Fitting a minibinder to a Roadblock/LAMTOR2 domain

The chemical problem at this site was that greasy and charged groups lay side by side. A helix presented leucine and isoleucine side chains among arginines, and the loop leading into it offered more arginines and exposed backbone. A binder had to cover the hydrocarbon without stranding the polar groups. The target was a Roadblock/LAMTOR2 domain-containing protein, and the binder was a 93-residue minibinder. All structures and outcomes described here were predicted by computation, and none was measured.

Target sequence: MPGIDECLLEAMRLPGARGAALVDWTSGLALGSVGEFPGGDAEAAATEAAELARLAAEQRAFAPEHPNSPESPGSSAADDGHSVEDLIISNRDSYHLLRFVRTDFDSSVFLHVWLGRRDGNLALARIRLEEMAGKLVLG

Starting binder sequence: DEIFVSVIVIGGVVSIFIRKDGIEIYINIFIDEDDDGDYTVKVIVDVDVDDGEDFSVEIYVKTYDFSVNVTVDVYKDGDDYVIVVIVTVEKNN

At the outset, the binder's Phe4, Ser6, Ile8, Ile10, Phe17 and Tyr26 lay against the target helix, around Leu122 to Ile127. The backbone of binder Ile16 and Ile27 hydrogen-bonded to target Asn121, while binder Glu24 and Asp32 paired with target Arg128 and Arg118, respectively. Each candidate was made from the running best, initially this design, and compared with it.

The first candidate changed the binder by Ser6 to Gly, Phe17 to Tyr and Glu24 to Tyr. What followed for predicted binding was severe impairment. Ser6 had touched target Ile127, Phe17 had covered target Ala123, Leu124 and Ile127, and Glu24 had paired with target Arg128. The candidate had no reliable pose, and the blame could not be divided among its replacements.

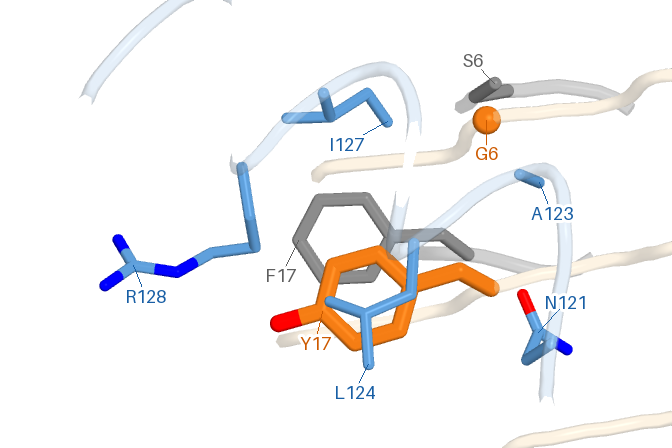
Binder Phe17 to Tyr and Ser6 to Gly near target Ala123, Leu124 and Ile127, with old side chains gray, new ones orange and target residues blue. Each close-up shows one of several predicted models, with close polar atoms joined by dashes; only those that persist from model to model count as bonds in the text.

In the Asp32 to Leu candidate, the modelled bond with the target was weaker than in the running best. Asp32, on the binder's third strand, had formed a salt bridge with target Arg118, which leucine cannot do. No dependable pose emerged, but the result suggested that this arginine favored an acidic neighbor.

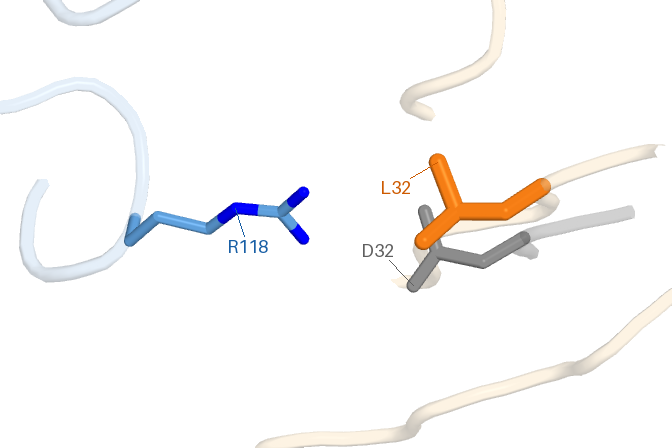
Binder Asp32 to Leu beside target Arg118.

The effect of Glu24 to Ser on predicted binding was strongly negative. This replacement took away the third-strand carboxylate that had paired with target Arg128, and the binder could no longer be placed with confidence. Serine presumably lacked both the charge and the reach to stand in.

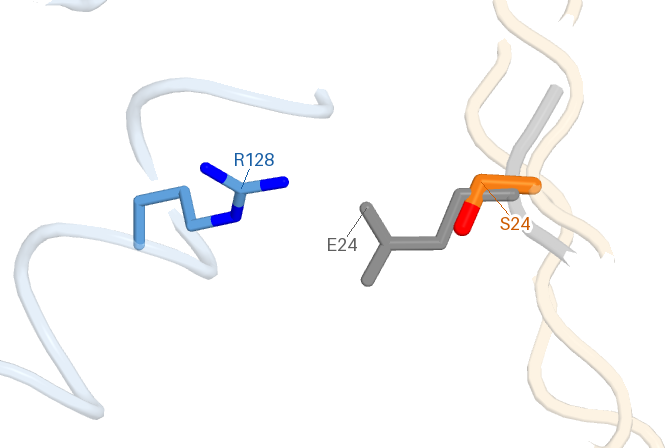
Binder Glu24 to Ser beside target Arg128.

It seemed that Gly11 to Gln, Ser15 to His and Phe17 to Trp, placed together in the running best, were highly unfavorable to predicted binding. Gly11 had only grazed target Arg117, and Ser15 had brushed target Asn121 to Ala123, whereas Phe17 sat squarely on the helix. Every replacement added bulk, so crowding was plausible, but there was no trustworthy pose in which to check.

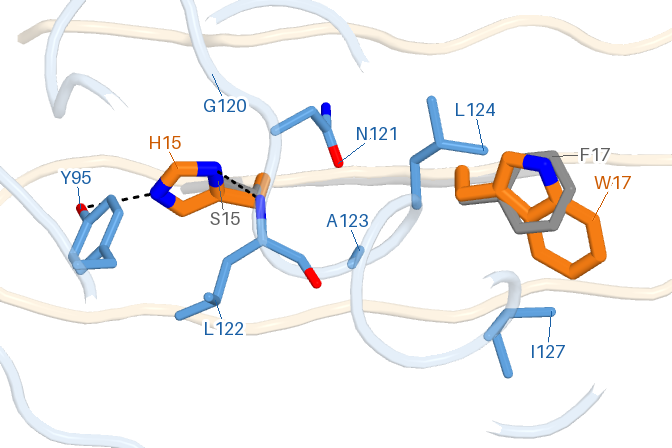
Binder Phe17 to Trp and Ser15 to His near target Asn121, Leu122, Ala123, Leu124 and Ile127.

In terms of computed binding, Lys42 to Asp was a large improvement over the running best. The lysine, on the binder's fourth strand, had made no lasting contact with the target, whereas the aspartate formed a salt bridge with target Arg118. Reversing the charge probably turned an unwelcome neighbor of that arginine into a partner. Asp42 was carried forward.

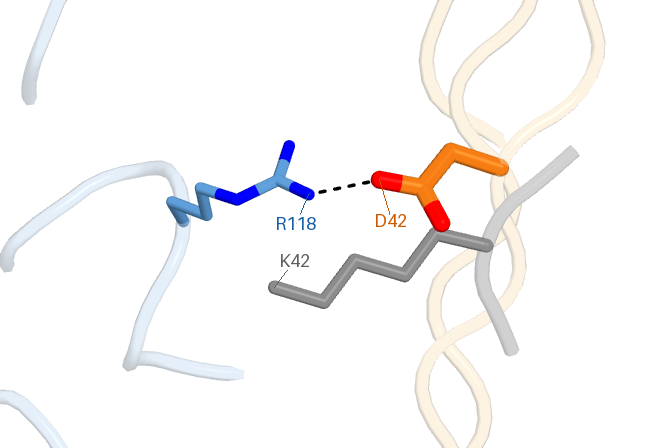
Binder Lys42 to Asp beside target Arg118.

Relative to the running best, Ser6 to Tyr made the design a better predicted binder. On the first strand, serine had reached only target Ile127. Tyrosine lay across target Ala123, Arg126 and Ile127 and hydrogen-bonded to Arg126, a natural use for a ring with a polar tip. This apparently outweighed binder Ile10 losing its contact with target Ser90 and its backbone hydrogen bond to target Arg117. Tyr6 was kept.

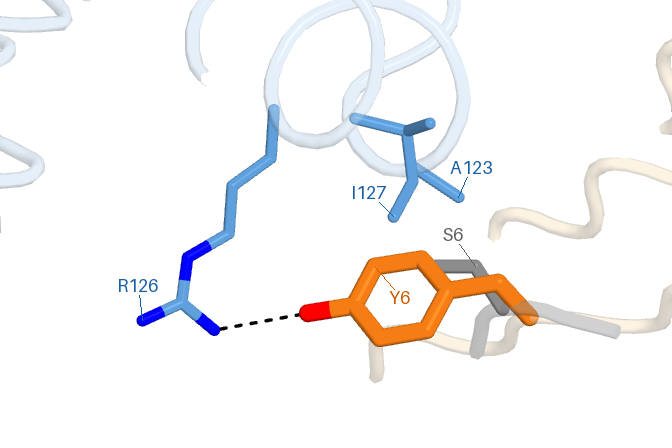
Binder Ser6 to Tyr with target Ala123, Arg126 and Ile127.

The binder was next changed by Gly22 to Asp, with essentially no net effect on predicted binding. The position lay in a binder loop, where neither residue made steady contact with the target, so the added charge had no evident partner. The running best stayed as it was.

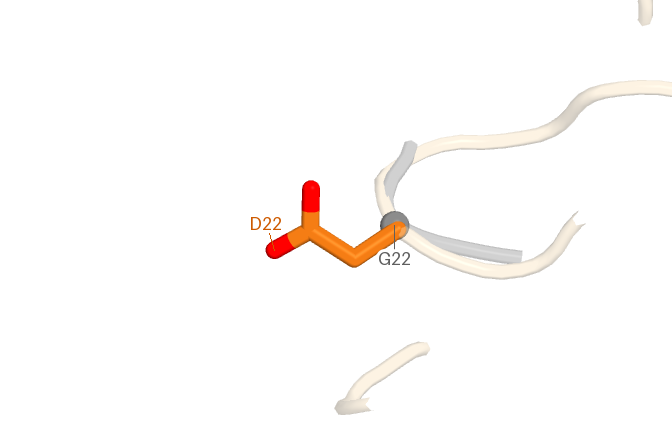
Binder Gly22 to Asp, with no target residue close enough to be drawn.

In the candidate combining Gly22 to Asp, Thr40 to Glu and Asp46 to Met, the modelled bond with the target was stronger than in the running best. Positions 22 and 40 remained out of steady contact. Met46, on the fourth strand, settled against target Asp119, which the old aspartate had not engaged, and binder Asn28 gained a hydrogen bond to target Asn121. Removing an acid near Asp119 was an attractive explanation, but neither Met46 nor Glu40 was tested alone. All three replacements were carried forward.

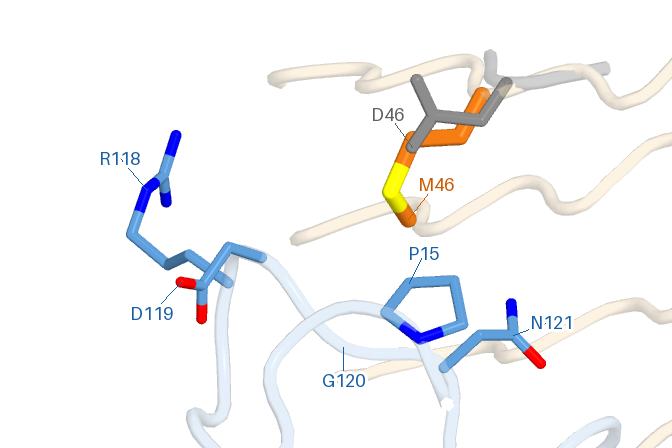
Binder Asp46 to Met near target Pro15, Arg118 and Asp119.

The joint effect of Ile8 to Thr, Ile27 to Leu and Asp42 to Ala on computed binding was sharply negative. Thr8 still touched target Leu122, Ala123 and Arg126, and Leu27 kept the backbone hydrogen bond to target Asn121. Ala42, however, lost the salt bridge to target Arg118, and binder Phe17 slipped off target Ile127. New hydrogen bonds from binder Ser15 did not compensate. The missing salt bridge was a likely contributor, though threonine's smaller nonpolar surface may also have mattered.

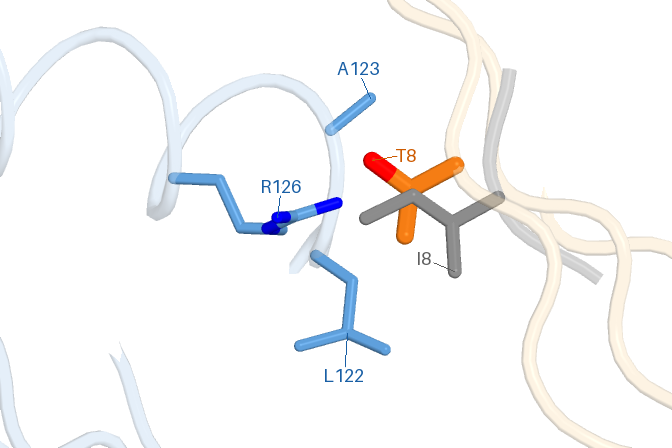
Binder Ile8 to Thr with target Leu122, Ala123 and Arg126.

Placed in the running best, Phe17 to Gln seemed very unfavorable to predicted binding. The second-strand ring had covered target Ala123, Leu124 and Ile127, and with glutamine no convincing pose remained. Because this replacement came alone, it pointed to position 17 itself, where a flexible amide was probably a poor cover for hydrocarbon.

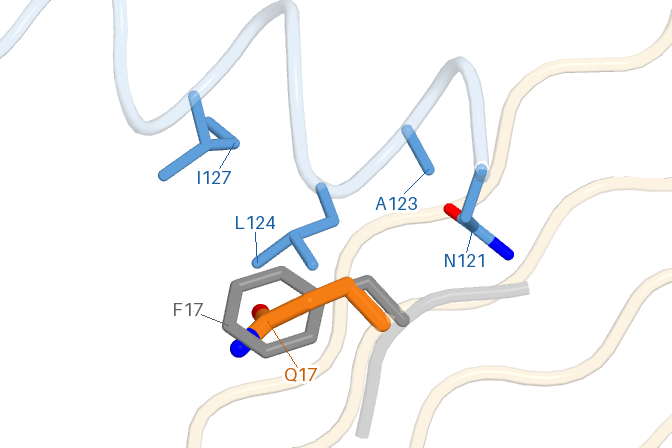
Binder Phe17 to Gln with target Ala123, Leu124 and Ile127.

In terms of modelled binding, Glu24 to Gln was a step backward from the running best. The salt bridge to target Arg128 became a neutral hydrogen bond. Binder Phe17 also lost target Ile127, while binder Arg19 no longer sat near the like charge of Arg128. Since glutamine has nearly the shape of glutamate, the charge itself appeared to matter.

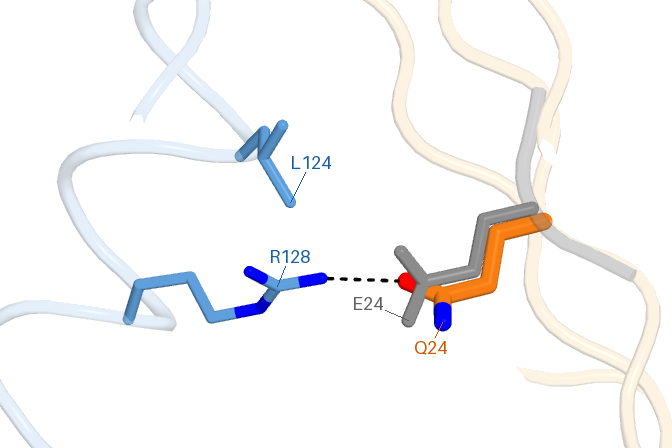
Binder Glu24 to Gln with target Leu124 and Arg128.

Relative to the running best, Phe30 to Val gave a much poorer predicted binder. Valine still touched target Arg118, but neighbors on the third strand shifted: binder Tyr26 left target Pro15 and Asn121, and binder Asn28 lost its hydrogen bond to Asn121. Gains elsewhere, including a hydrogen bond from Tyr26 to target Arg128, did not make up for this. A flat ring probably supported the arginine better than a short branched chain could.

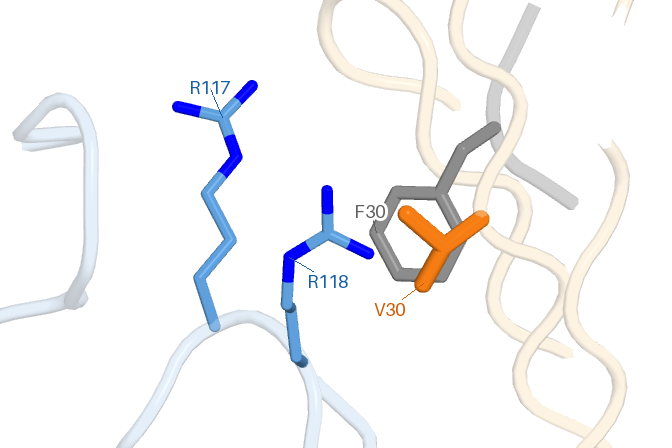
Binder Phe30 to Val with target Arg117 and Arg118.

Another candidate changed the binder by Ile8 to Thr, Ile10 to Val and Asn28 to Gln. Severe impairment of predicted binding followed. Both isoleucines had rested on target Leu122, and Asn28 had hydrogen-bonded to target Asn121 and the backbone of target Arg118 and Gly120. Trimming the former or lengthening the latter could have spoiled the fit, and no credible pose was available to distinguish them.

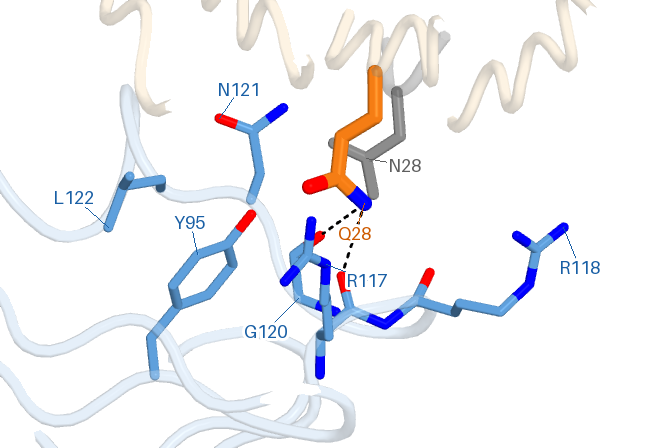
Binder Asn28 to Gln near target Arg118, Gly120 and Asn121.

In the Asn28 to Asp candidate, the computed bond with the target was far weaker than in the running best. Aspartate still hydrogen-bonded to target Asn121 but lost the backbone of target Arg118 and Gly120. Binder Tyr26 and Met46 also came away from target Pro15 and Asp119, respectively, although binder Ser15 gained hydrogen bonds. Asparagine can donate to backbone carbonyls and a carboxylate cannot, which probably explained why so similar a shape did not serve.

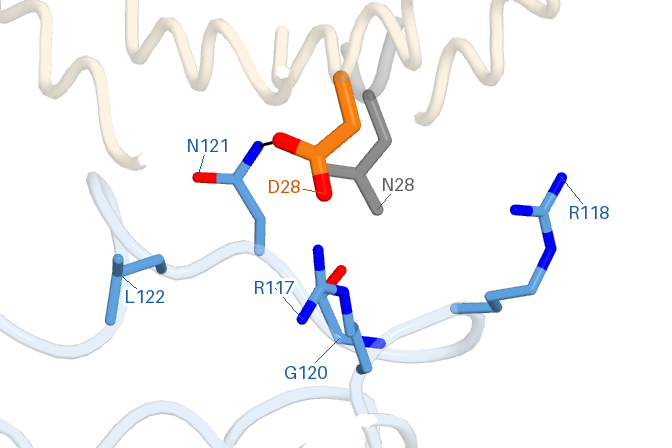
Binder Asn28 to Asp near target Arg118, Gly120 and Asn121.

The combined effect of Glu24 to Asp, Phe30 to Leu and Ile44 to Val on predicted binding was strongly negative. Asp24 kept the charge but no longer engaged target Arg128. Leu30 stayed against target Arg118, while Val44 lost the isoleucine's contact with it. Binder Met46 moved from target Asp119 to Pro15, and binder Phe17 lost target Ile127. Each side chain had shrunk, suggesting insufficient reach, but their shares could not be separated.

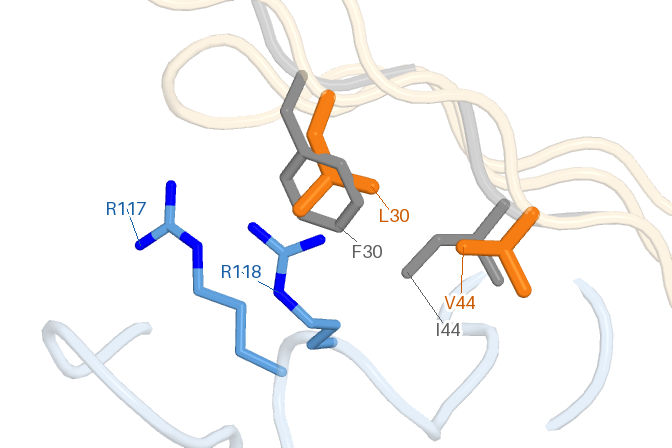
Binder Phe30 to Leu and Ile44 to Val with target Arg117 and Arg118.

It seemed that Asp1 to Gly, Tyr6 to Asp and Lys62 to Tyr were together very unfavorable to modelled binding. Positions 1 and 62 had no stable target contact before or after. Asp6 still touched target Ala123 and Ile127 but, despite its charge, did not keep the hydrogen bond to target Arg126. Binder Tyr26 and Met46 lost contacts too. A short acid on a nonpolar patch was the obvious suspect, though it was not isolated.

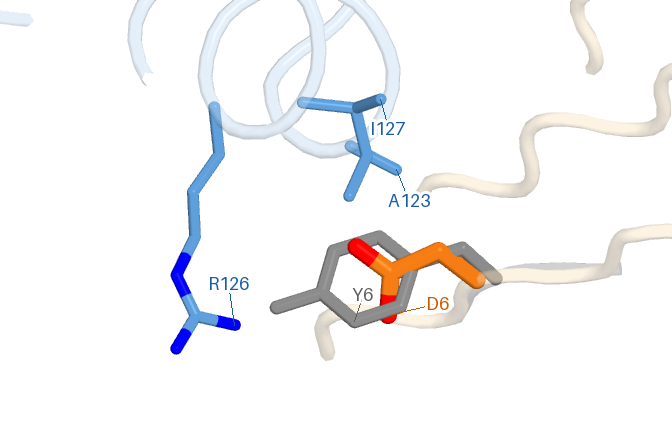
Binder Tyr6 to Asp with target Ala123, Arg126 and Ile127.

In terms of predicted binding, Tyr6 to Phe was a long step backward from the running best. The ring lay on target Ala123, Arg126 and Ile127, but the hydrogen bond to Arg126 was gone, as was the contact of binder Met46 with target Asp119. Only a hydroxyl had been removed, so tyrosine's value appeared to depend on its polar tip as well as its bulk.

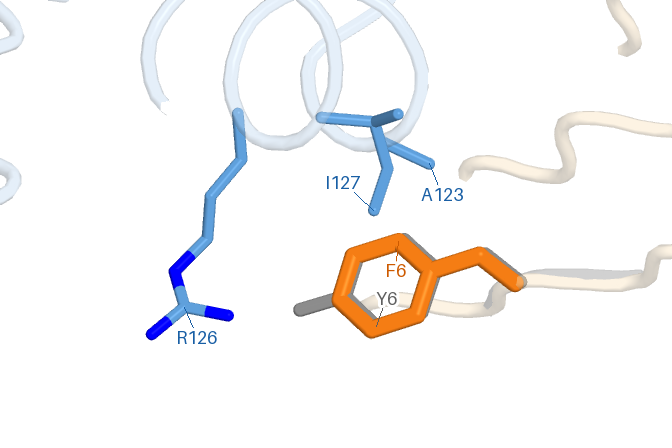
Binder Tyr6 to Phe with target Ala123, Arg126 and Ile127.

Relative to the running best, Phe30 to Tyr made the design a poorer predicted binder. The ring stayed on target Arg118 and gained a hydrogen bond to the backbone of target Arg117, but binder Asn28 lost its own to the backbone of Arg118. Keeping the ring may have made this milder than valine, yet the added hydroxyl seemed to disturb an arrangement that was worth more.

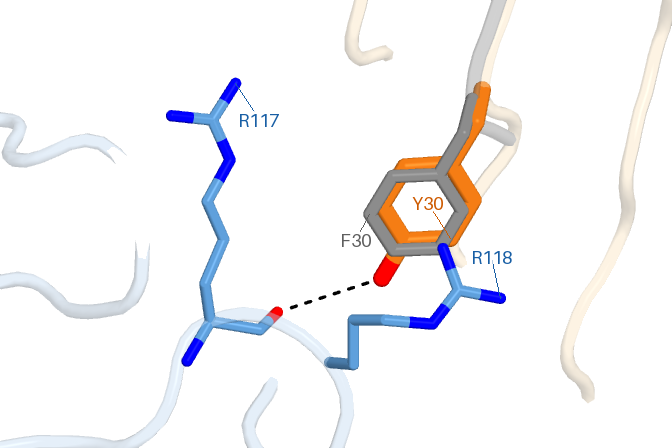
Binder Phe30 to Tyr with target Arg117 and Arg118.

The binder was then changed by Phe17 to Ile, Tyr26 to Asn and Asn28 to Arg, and predicted binding was severely impaired. Phe17 and Tyr26 had both covered target Leu124, and Asn28 had bonded to the target loop. The candidate gave up both rings and put a long cation near the loop's arginines. Any of these changes could have been costly, and the pose was too uncertain to say which.

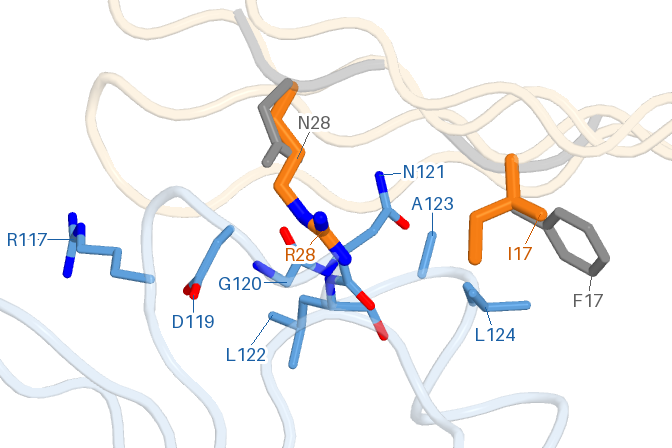
Binder Asn28 to Arg and Phe17 to Ile, laid onto the earlier design's pose, near target Arg117, Gly120, Asn121 and Leu124.

The overall best design carried Ser6 to Tyr, Gly22 to Asp, Thr40 to Glu, Lys42 to Asp and Asp46 to Met. It was predicted to bind far better than the starting design, and its interface was modelled with confidence.

Final binder sequence: DEIFVYVIVIGGVVSIFIRKDDIEIYINIFIDEDDDGDYEVDVIVMVDVDDGEDFSVEIYVKTYDFSVNVTVDVYKDGDDYVIVVIVTVEKNN

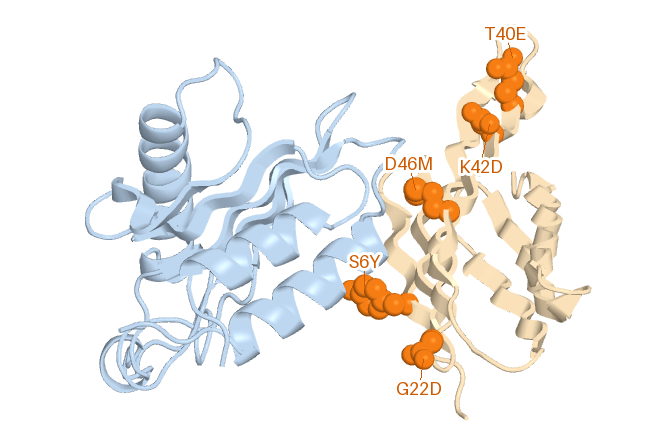
The whole final complex, with the target pale blue, the binder pale orange and side chains that differ from the start as orange spheres.

Against the target helix, the predictions favored nonpolar cover with carefully placed polar ends. That meant phenylalanine at binder position 17 over Ala123, Leu124 and Ile127, tyrosine at 6 with its hydroxyl available to Arg126, and glutamate at 24, with both the length and the charge to pair with Arg128. Binder Phe4, Ile8, Ile10 and Tyr26 completed this surface, though none was varied alone.

Along the target loop, they favored asparagine at binder position 28 for the exposed backbone, and phenylalanine at 30 and aspartate at 42 for Arg118. Binder Ile44 and Met46, and the backbone bonds from Ile16 and Ile27 to target Asn121, supported this region, with their separate worth unknown. The predictions argued against shrinking the rings, neutralizing the acids that met arginines, or placing a carboxylate where a donor was needed. Hydroxyls had to be judged by position, since the models preferred one at binder position 6 and none at 30.